A tryptophan sat at the surface of the target, just ahead of the pair of cysteines that thioredoxins use for redox chemistry. Its broad ring was the landmark of a site made mostly of loops, on a thioredoxin from Gammaproteobacteria, and facing it was a minibinder of 93 residues. Every structure and binding outcome here was predicted by computer, and none was measured.

The target had this sequence: MAFARDAVAVEPEAASIAASEGWLLLEFGAPWCGHCIAAQPALQALADGQALAHVKVEDGKGRPLGRAFRVTLWPTVVLLHDGQERARVVRPRDSDDLGPLLAALARG

The binder began as: NEEEKLFKEIREILEELLEEGIELLKEMSPEEAVKEMKKIFKERLSGYNVELDIEVDELGDIYIHAKLKNFGFFMRILKIDGEFYPMLEPYPQ

Structure prediction before any mutation:
């Protein structure tokens, strides 16, 4: 239930995300995206290290969830608690770039 | 090498062209901007073997694919709250 290797086959509805309980690491991007690939080791360390539920969502043309979260660059990684966004990071390169997510987790 | 030099060269050209696309979007409709972008991109890339596809969707967001023999670039320009957000992502690794 931690780090997701693959994007979900069916894009979640925004209402389902809003109804989620607990911490959720919601990642937007594309499997071929270089910045996304570069971010995976740090995201895995975070998700596994904090035992976070992690959902990977493909973004692009005709993909409403990324638009709903105002995703402009890949990857964009959103940390939610009980369906509410607590923090996000864009194009993290390593664990040092995940500070905002760790700070939000520490606040509870 | 020759492929890496071509990749960098095309990426730089496309980054400049995306900036030009944003300037057009500040002055005209997305549909009109795409017509101008097709002309400008084609001219600027005429010395290269690039297959170019530029589309606008019903939200006015612009999607661009530039394909070469061994690599390509996905690009888009989103409009959110009156601001324009370009993105460029290469295919090859």
């Amino acid at each position: 239930m931690a780090f997701a290797r693959d994007a979900v086959a069916v894009e979640p509805e925004a209402a389902s995300i809003a109804a989620s309980e607990g911490w959720l690491l919601l990642e937007f991007g594309a499997p071929w995206c270089g910045h996304c690939i570069a971010a995976q080791p740090a995201l895995q360390a975070l998700a596994d290290g904090q035992a976070l539920a992690h959902v990977k969502v493909e973004d692009g043309k005709g993909r409403p969830l990324g638009r709903a979260f105002r995703v402009t660059l890949w990857p964009t990684v959103v940390l939610l608690h009980d369906g509410q966004e607590r923090a996000r990071v864009v194009r993290p390169r390593d664990s040092d770039d995940l500070g905002p997510l760790l700070a939000a987790l520490a606040r509870g | 090498n020759e492929e890496e030099k071509l990749f960098k060269e095309i990426r730089e050209i496309l980054e400049e062209l995306l900036e030009e696309g944003i300037e057009l979007l500040k002055e005209m409709s997305p549909e009109e901007a795409v017509k101008e972008m097709k002309k400008i991109f084609k001219e600027r890339l005429s010395g290269y073997n690039v297959e170019l596809d530029i589309e606008v969707d019903e939200l006015g967001d612009i999607y661009i694919h530039a394909k070469l023999k061994n690599f390509g670039f996905f690009m888009r320009i989103l409009k959110i709250d009156g601001e324009f957000y370009p993105m460029l992502e290469p295919y090859p690794q």

The starting design presented a beta sheet to the site. Its Phe74 and Tyr91 lay against that landmark, the target's Trp32, while its Phe74, Arg76 and Met87 met the target's Trp74. Around this aromatic patch, charged binder residues paired with the target's Asp59, Lys61, Arg67, Arg70 and Arg91. A script chose the changes, always making them in the binder and on the best design so far.

The first variant changed Glu3 to Gln, Glu19 to Pro and Glu55 to Asp, and the modelled interface improved. Positions 3 and 19, in the first helix, had no lasting contact with the target. On the first strand, Glu55 had formed a salt bridge with the target's Lys61, which the shorter Asp only grazed. The contacts did not explain the gain, and all three changes were carried forward together.

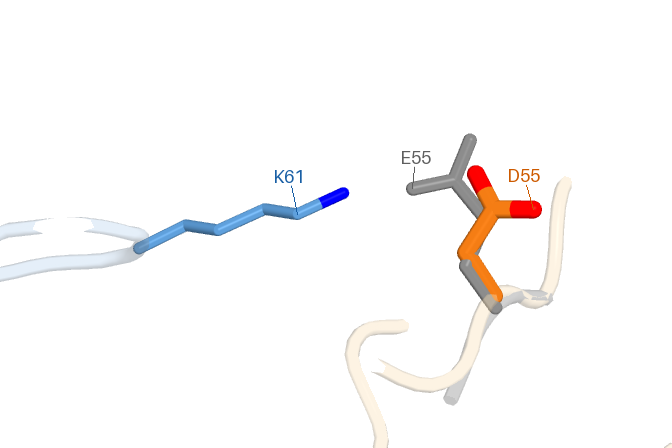
Glu55 to Asp beside the target's Lys61, with the old side chain in gray, the new one in orange and the target in blue. These views use one predicted model apiece and draw its polar contacts as dashes; the text goes by what most predictions agree on, which may be fewer bonds.

Changing Arg76 to Phe, Asp81 to Thr and Glu89 to Met was predicted to be severely damaging. Arg76 had paired with the target's Asp59, hydrogen-bonded to the backbone of its Val71 and rested on its Trp74. Asp81 and Glu89 had formed salt bridges with the target's Arg70 and Arg91, respectively. The variant could not be placed reliably on the target, plausibly because neutral side chains could not replace that charge pairing.

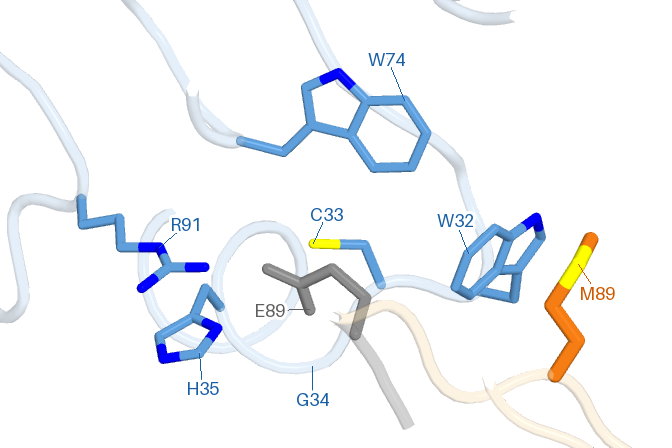
Glu89 to Met, laid onto the earlier design's pose, near the target's Trp32, Cys33, His35 and Arg91.

With Tyr85 to Gly and Glu89 to Asp, both on the fourth strand, the modelled interface deteriorated sharply. Glycine gave up the tyrosine's packing against the target's Thr72. Asp89 kept the salt bridge to the target's Arg91, but lost the glutamate's packing on Trp32 and Cys33 and its hydrogen bond to His35. This suggested that reach mattered as well as charge, although a flexible glycine could also have unsettled the strand.

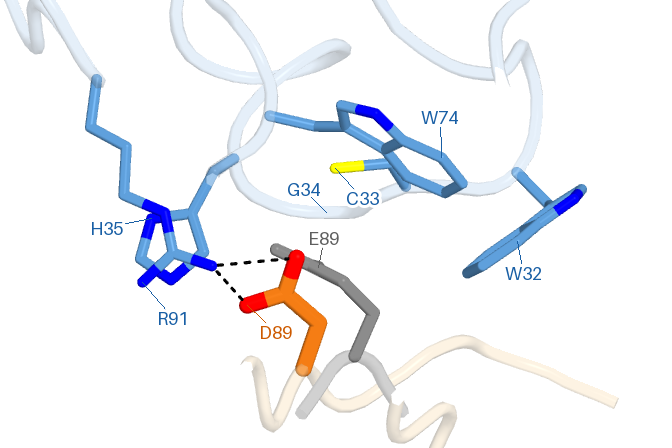
Glu89 to Asp, with the target's Trp32, Cys33, His35 and Arg91.

Next came Arg76 to Tyr and Tyr85 to His, a pair predicted to be highly damaging. No dependable arrangement of the complex emerged, so there were no new contacts to inspect. Tyrosine lacked the positive charge that Arg76, on the third strand, had offered the target's Asp59, and histidine had a smaller ring to offer its Thr72. Either could have contributed.

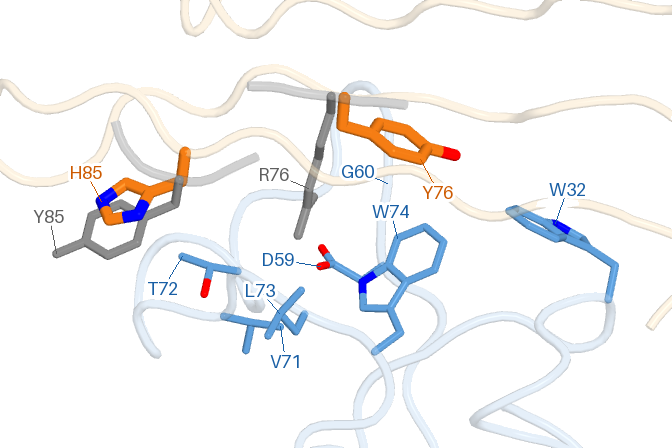
Arg76 to Tyr and Tyr85 to His, with the target's Asp59, Val71, Thr72 and Trp74.

When Tyr85 to Asn, Glu89 to Gln and Pro92 to Tyr were combined, the modelled interface deteriorated. Asn85 still touched the target's Thr72, while Tyr92 lost the proline's faint contact with its Trp32. Gln89 preserved the contacts with the target's Trp32, Cys33 and His35, but met Arg91 through a hydrogen bond in place of a salt bridge. The missing charge may have mattered, as may the binder's Leu78 coming away from the target's Thr72.

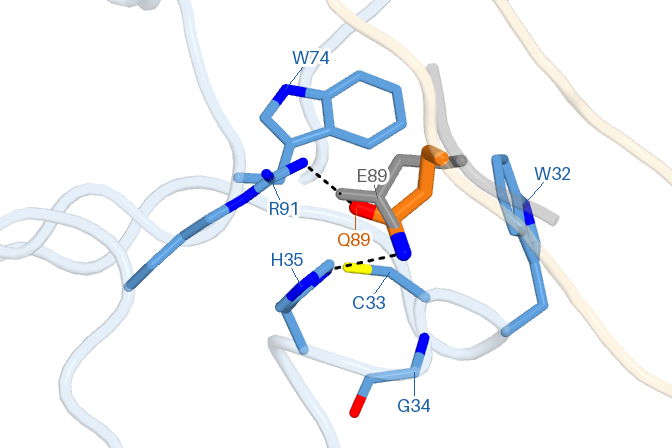
Glu89 to Gln, among the target's Trp32, Cys33, His35 and Arg91.

Leu59 to Asn with Pro86 to His was predicted to be advantageous. The binder's loop residue 59 lay against the target's Arg67 both before and after, and its residue 86 continued to brush the target's Leu73. A polar amide may have suited the neighbourhood of an arginine better than leucine did, but the contacts gave no clear reason. This variant became the best design so far.

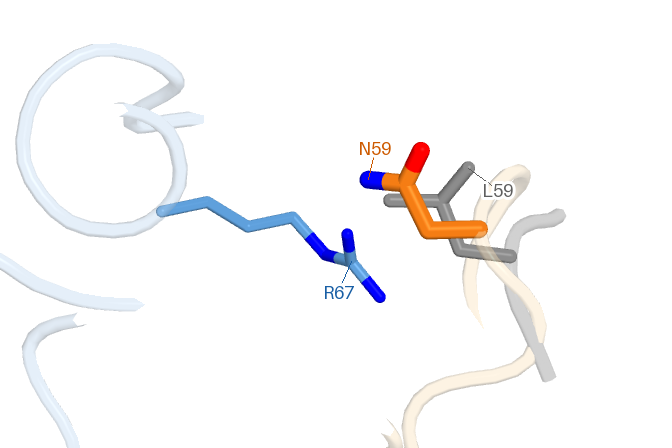
Leu59 to Asn, next to the target's Arg67.

In the first helix, Lys8 to Arg, Leu14 to Phe and Gly21 to Ala left the modelled interface essentially unchanged. None of these positions engaged the target steadily with either side chain, which fitted the result. The changes were not kept.

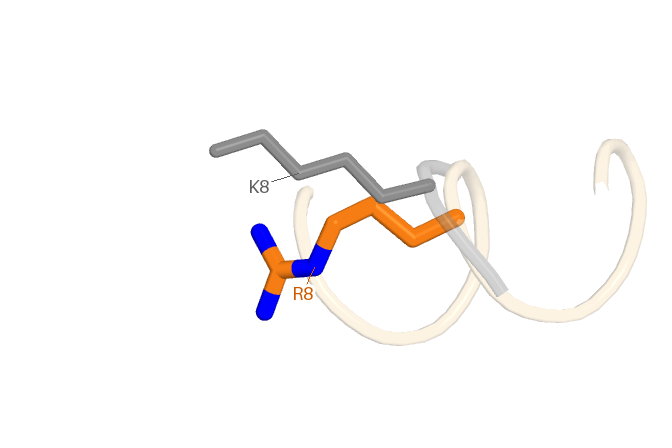
Lys8 to Arg, with no target residue close enough to be drawn.

Ser46 to Gly and Lys79 to Arg were predicted to be tolerated, without a gain that would carry them forward. Position 46 sat in a loop outside the interface. Position 79 hydrogen-bonded to the target's Arg67 through its own backbone, so exchanging one long, basic side chain for another could leave that bond in place.

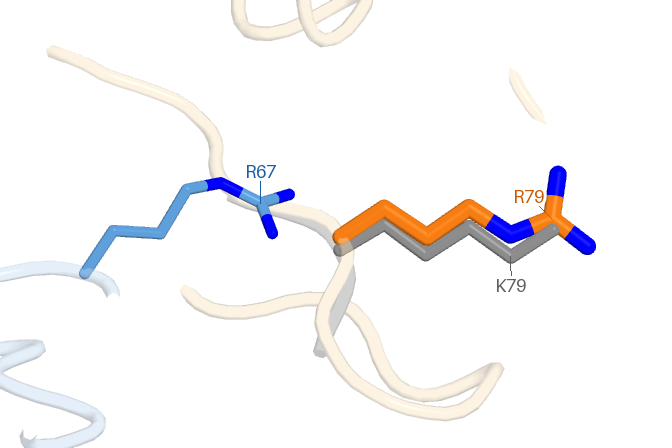
Lys79 to Arg, alongside the target's Arg67.

After Asn49 to Asp, Glu58 to Asp and Leu88 to Ile, the modelled interface stood about where it had. The two loop positions made no persistent contact with the target, and residue 88 only skimmed the target's Arg91, whether as leucine or isoleucine. The best design so far stayed the same.

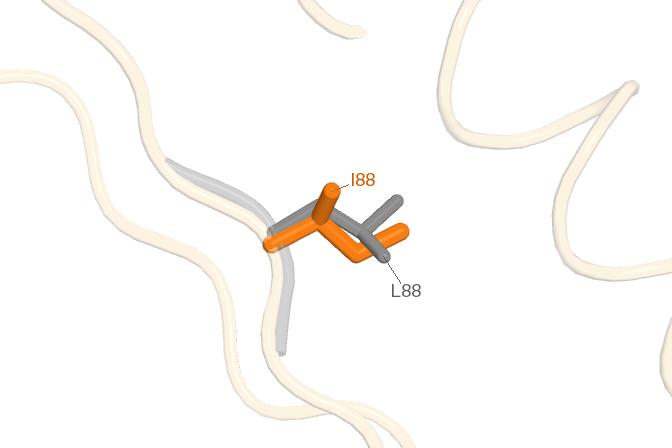
Leu88 to Ile, with no target residue near enough to appear.

On the third strand, Phe74 to Met together with Leu78 to Ala was predicted to be very damaging. Methionine still reached the target's Trp32 and Trp74, but alanine lost the leucine's contact with its Thr72. New hydrogen bonds from the binder's Tyr63 to the backbone of the target's Gly60 and Lys61 did not make up the difference. A flexible chain may have fitted the tryptophans less well than a flat ring, or the small alanine may have left a gap.

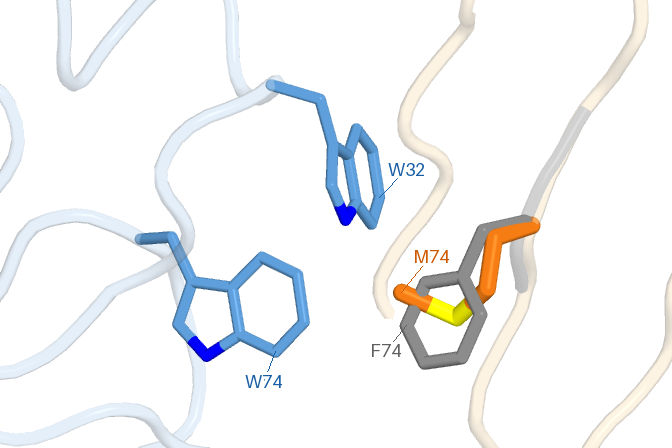
Phe74 to Met, with the target's Trp32 and Trp74.

Another variant on that strand carried Phe74 to Arg, Arg76 to Lys and Leu78 to Ile, and the modelled interface deteriorated greatly. The binder's placement became uncertain, leaving only the old contacts as a guide. Arginine brought a charge to where phenylalanine had met the target's tryptophans. Lysine kept the charge at 76, but lacked the flat, branched group that probably let arginine engage the target's Asp59 and Val71 together. Isoleucine also altered the shape facing the target's Thr72, so no single cause could be isolated.

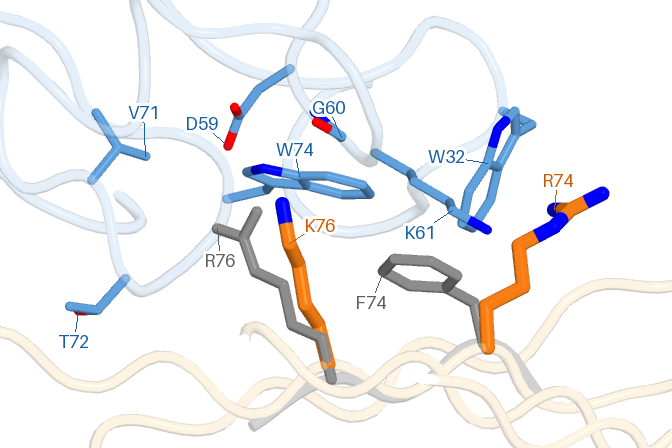
Arg76 to Lys and Phe74 to Arg, laid onto the earlier design's pose, with the target's Trp32, Asp59, Val71 and Trp74.

The pairing of Asp55 to Glu with Phe74 to Tyr was predicted to be tolerated, and was not adopted. In the best design so far, Asp55 now formed a salt bridge with the target's Lys61, and glutamate did the same. Tyrosine lay against the target's Trp32 and Trp74 as phenylalanine had, consistent with a preference for an aromatic ring. The binder's Leu78 lost its contact with the target's Thr72 at no evident net cost, suggesting that this contact was not indispensable.

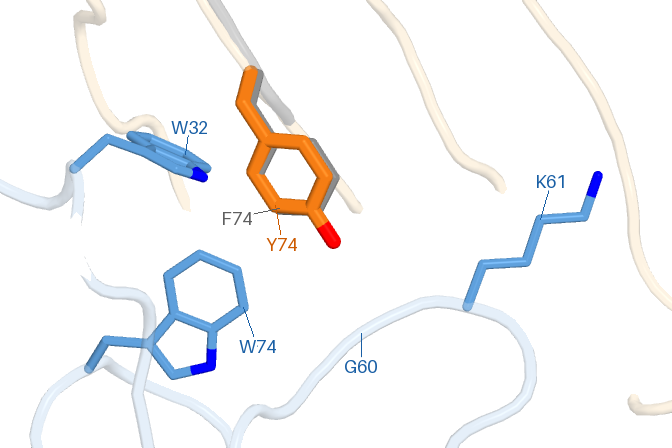
Phe74 to Tyr, with the target's Trp32, Gly60, Lys61 and Trp74.

Asn59 to Glu and Tyr63 to His made the modelled interface deteriorate steeply. The binder's Glu59 stayed against the target's Arg67 and added a salt bridge to it. On the second strand, Tyr63 had covered the target's Gly60 and Lys61, whereas histidine reached only Lys61. The reduced packing was a plausible cause, and the added charge pair did not rescue the variant.

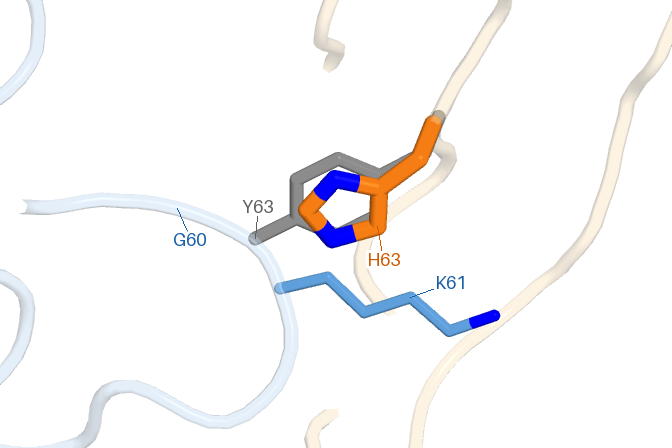
Tyr63 to His, beside the target's Gly60 and Lys61.

The combination of Asp61 to Tyr, Tyr85 to Lys and Met87 to Gln was predicted to be severely damaging, and yielded no trustworthy model of the complex. Asp61 had formed a salt bridge with the target's Arg67, while Tyr85 and Met87 had covered the target's loop from Thr72 to Trp74. Removing the acid and making that covering more polar could each have weakened the predicted binding.

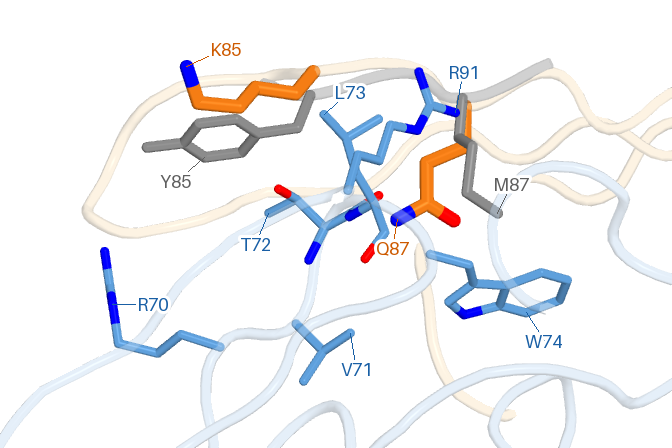
Met87 to Gln and Tyr85 to Lys, laid onto the earlier design's pose, near the target's Thr72, Leu73 and Trp74.

With Asp57 to Tyr, Tyr85 to Ser and Glu89 to Ser, the modelled interface deteriorated by a wide margin. Asp57 had made only glancing contact with the target's Lys61, whereas Tyr85 had rested on its Thr72 and Glu89 had linked its Trp32, Cys33, His35 and Arg91. The variant found no convincing position on the target, perhaps because serines were too short to take over those roles.

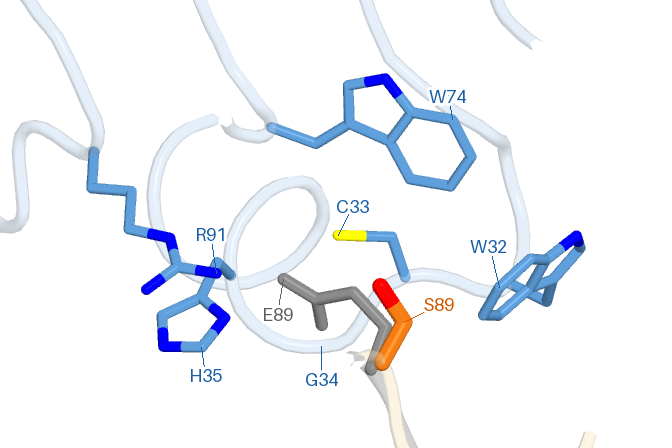
Glu89 to Ser, laid onto the earlier design's pose, with the target's Trp32, Cys33, His35 and Arg91.

Changing Asp55 to Glu, Asn59 to Asp and Glu89 to Phe was predicted to be highly damaging. The binder's Glu55 kept the salt bridge to the target's Lys61, and its Asp59 gained one to the target's Arg67. Phe89 settled against the target's Trp32 and Trp74 but gave up Cys33, His35 and Arg91, while the binder's Met87 traded contact with the target's Trp74 for Thr72. Since Glu55 had been tolerated before, the lost polar contacts at 89 were a likely explanation. Still, both variants with an acid at binder position 59 had fared badly, so that change could not be cleared.

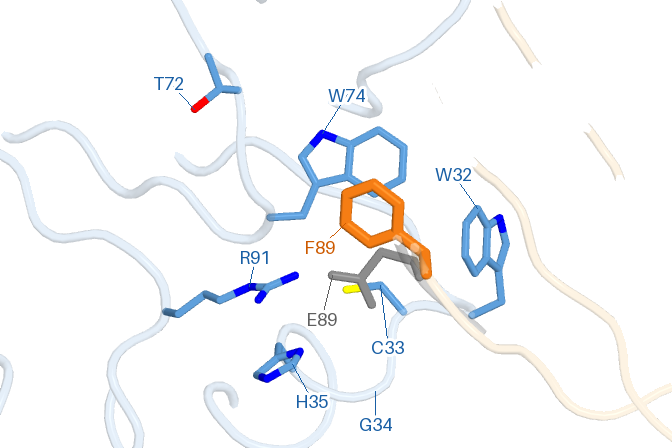
Glu89 to Phe, among the target's Trp32, His35, Trp74 and Arg91.

The best design overall was therefore the sixth variant, which carried Glu3 to Gln, Glu19 to Pro, Glu55 to Asp, Leu59 to Asn and Pro86 to His. Its interface was modelled with confidence and improved on the start, although the changes came in groups and none could be credited alone.

Its sequence was: NEQEKLFKEIREILEELLPEGIELLKEMSPEEAVKEMKKIFKERLSGYNVELDIDVDENGDIYIHAKLKNFGFFMRILKIDGEFYHMLEPYPQ

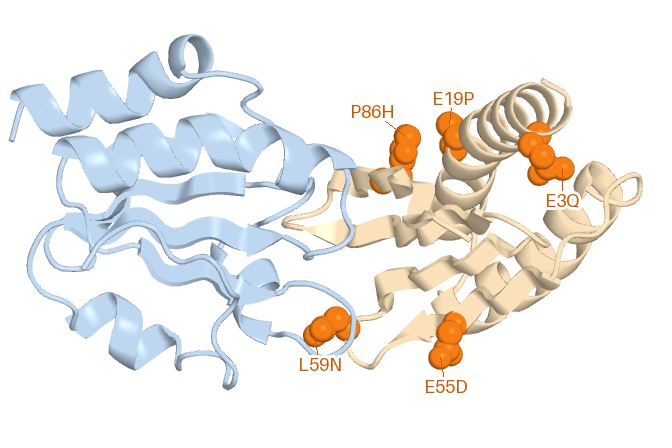
The whole final complex, with the target in pale blue, the binder in pale orange and the side chains that differ from the start as orange spheres.

What the predictions favored against this thioredoxin was a sheet that covered the tryptophans and answered the charges around them. At binder position 74, that meant an aromatic ring, Phe or Tyr, against the target's Trp32 and Trp74. At 76 it meant arginine, reaching the target's Asp59, Val71 backbone and Trp74. At 89 it meant glutamate, with the length to meet the target's Trp32, Cys33 and His35 and the charge to pair with its Arg91.

Around that centre, the favored designs kept bulky packing side chains: Tyr63 on the target's Gly60 and Lys61, Leu78 and Tyr85 by its Thr72, Met87 on its Leu73 and Trp74, and Tyr91 on its Trp32. Acids at binder positions 55, 61 and 81 faced the target's Lys61, Arg67 and Arg70, with either Asp or Glu serving at 55. These preferences were inferred from grouped changes and retained contacts. Taken together, they argued against shrinking the packing residues, replacing Arg76, shortening or neutralizing Glu89, or counting on an extra salt bridge at the edge to pay for contacts lost elsewhere.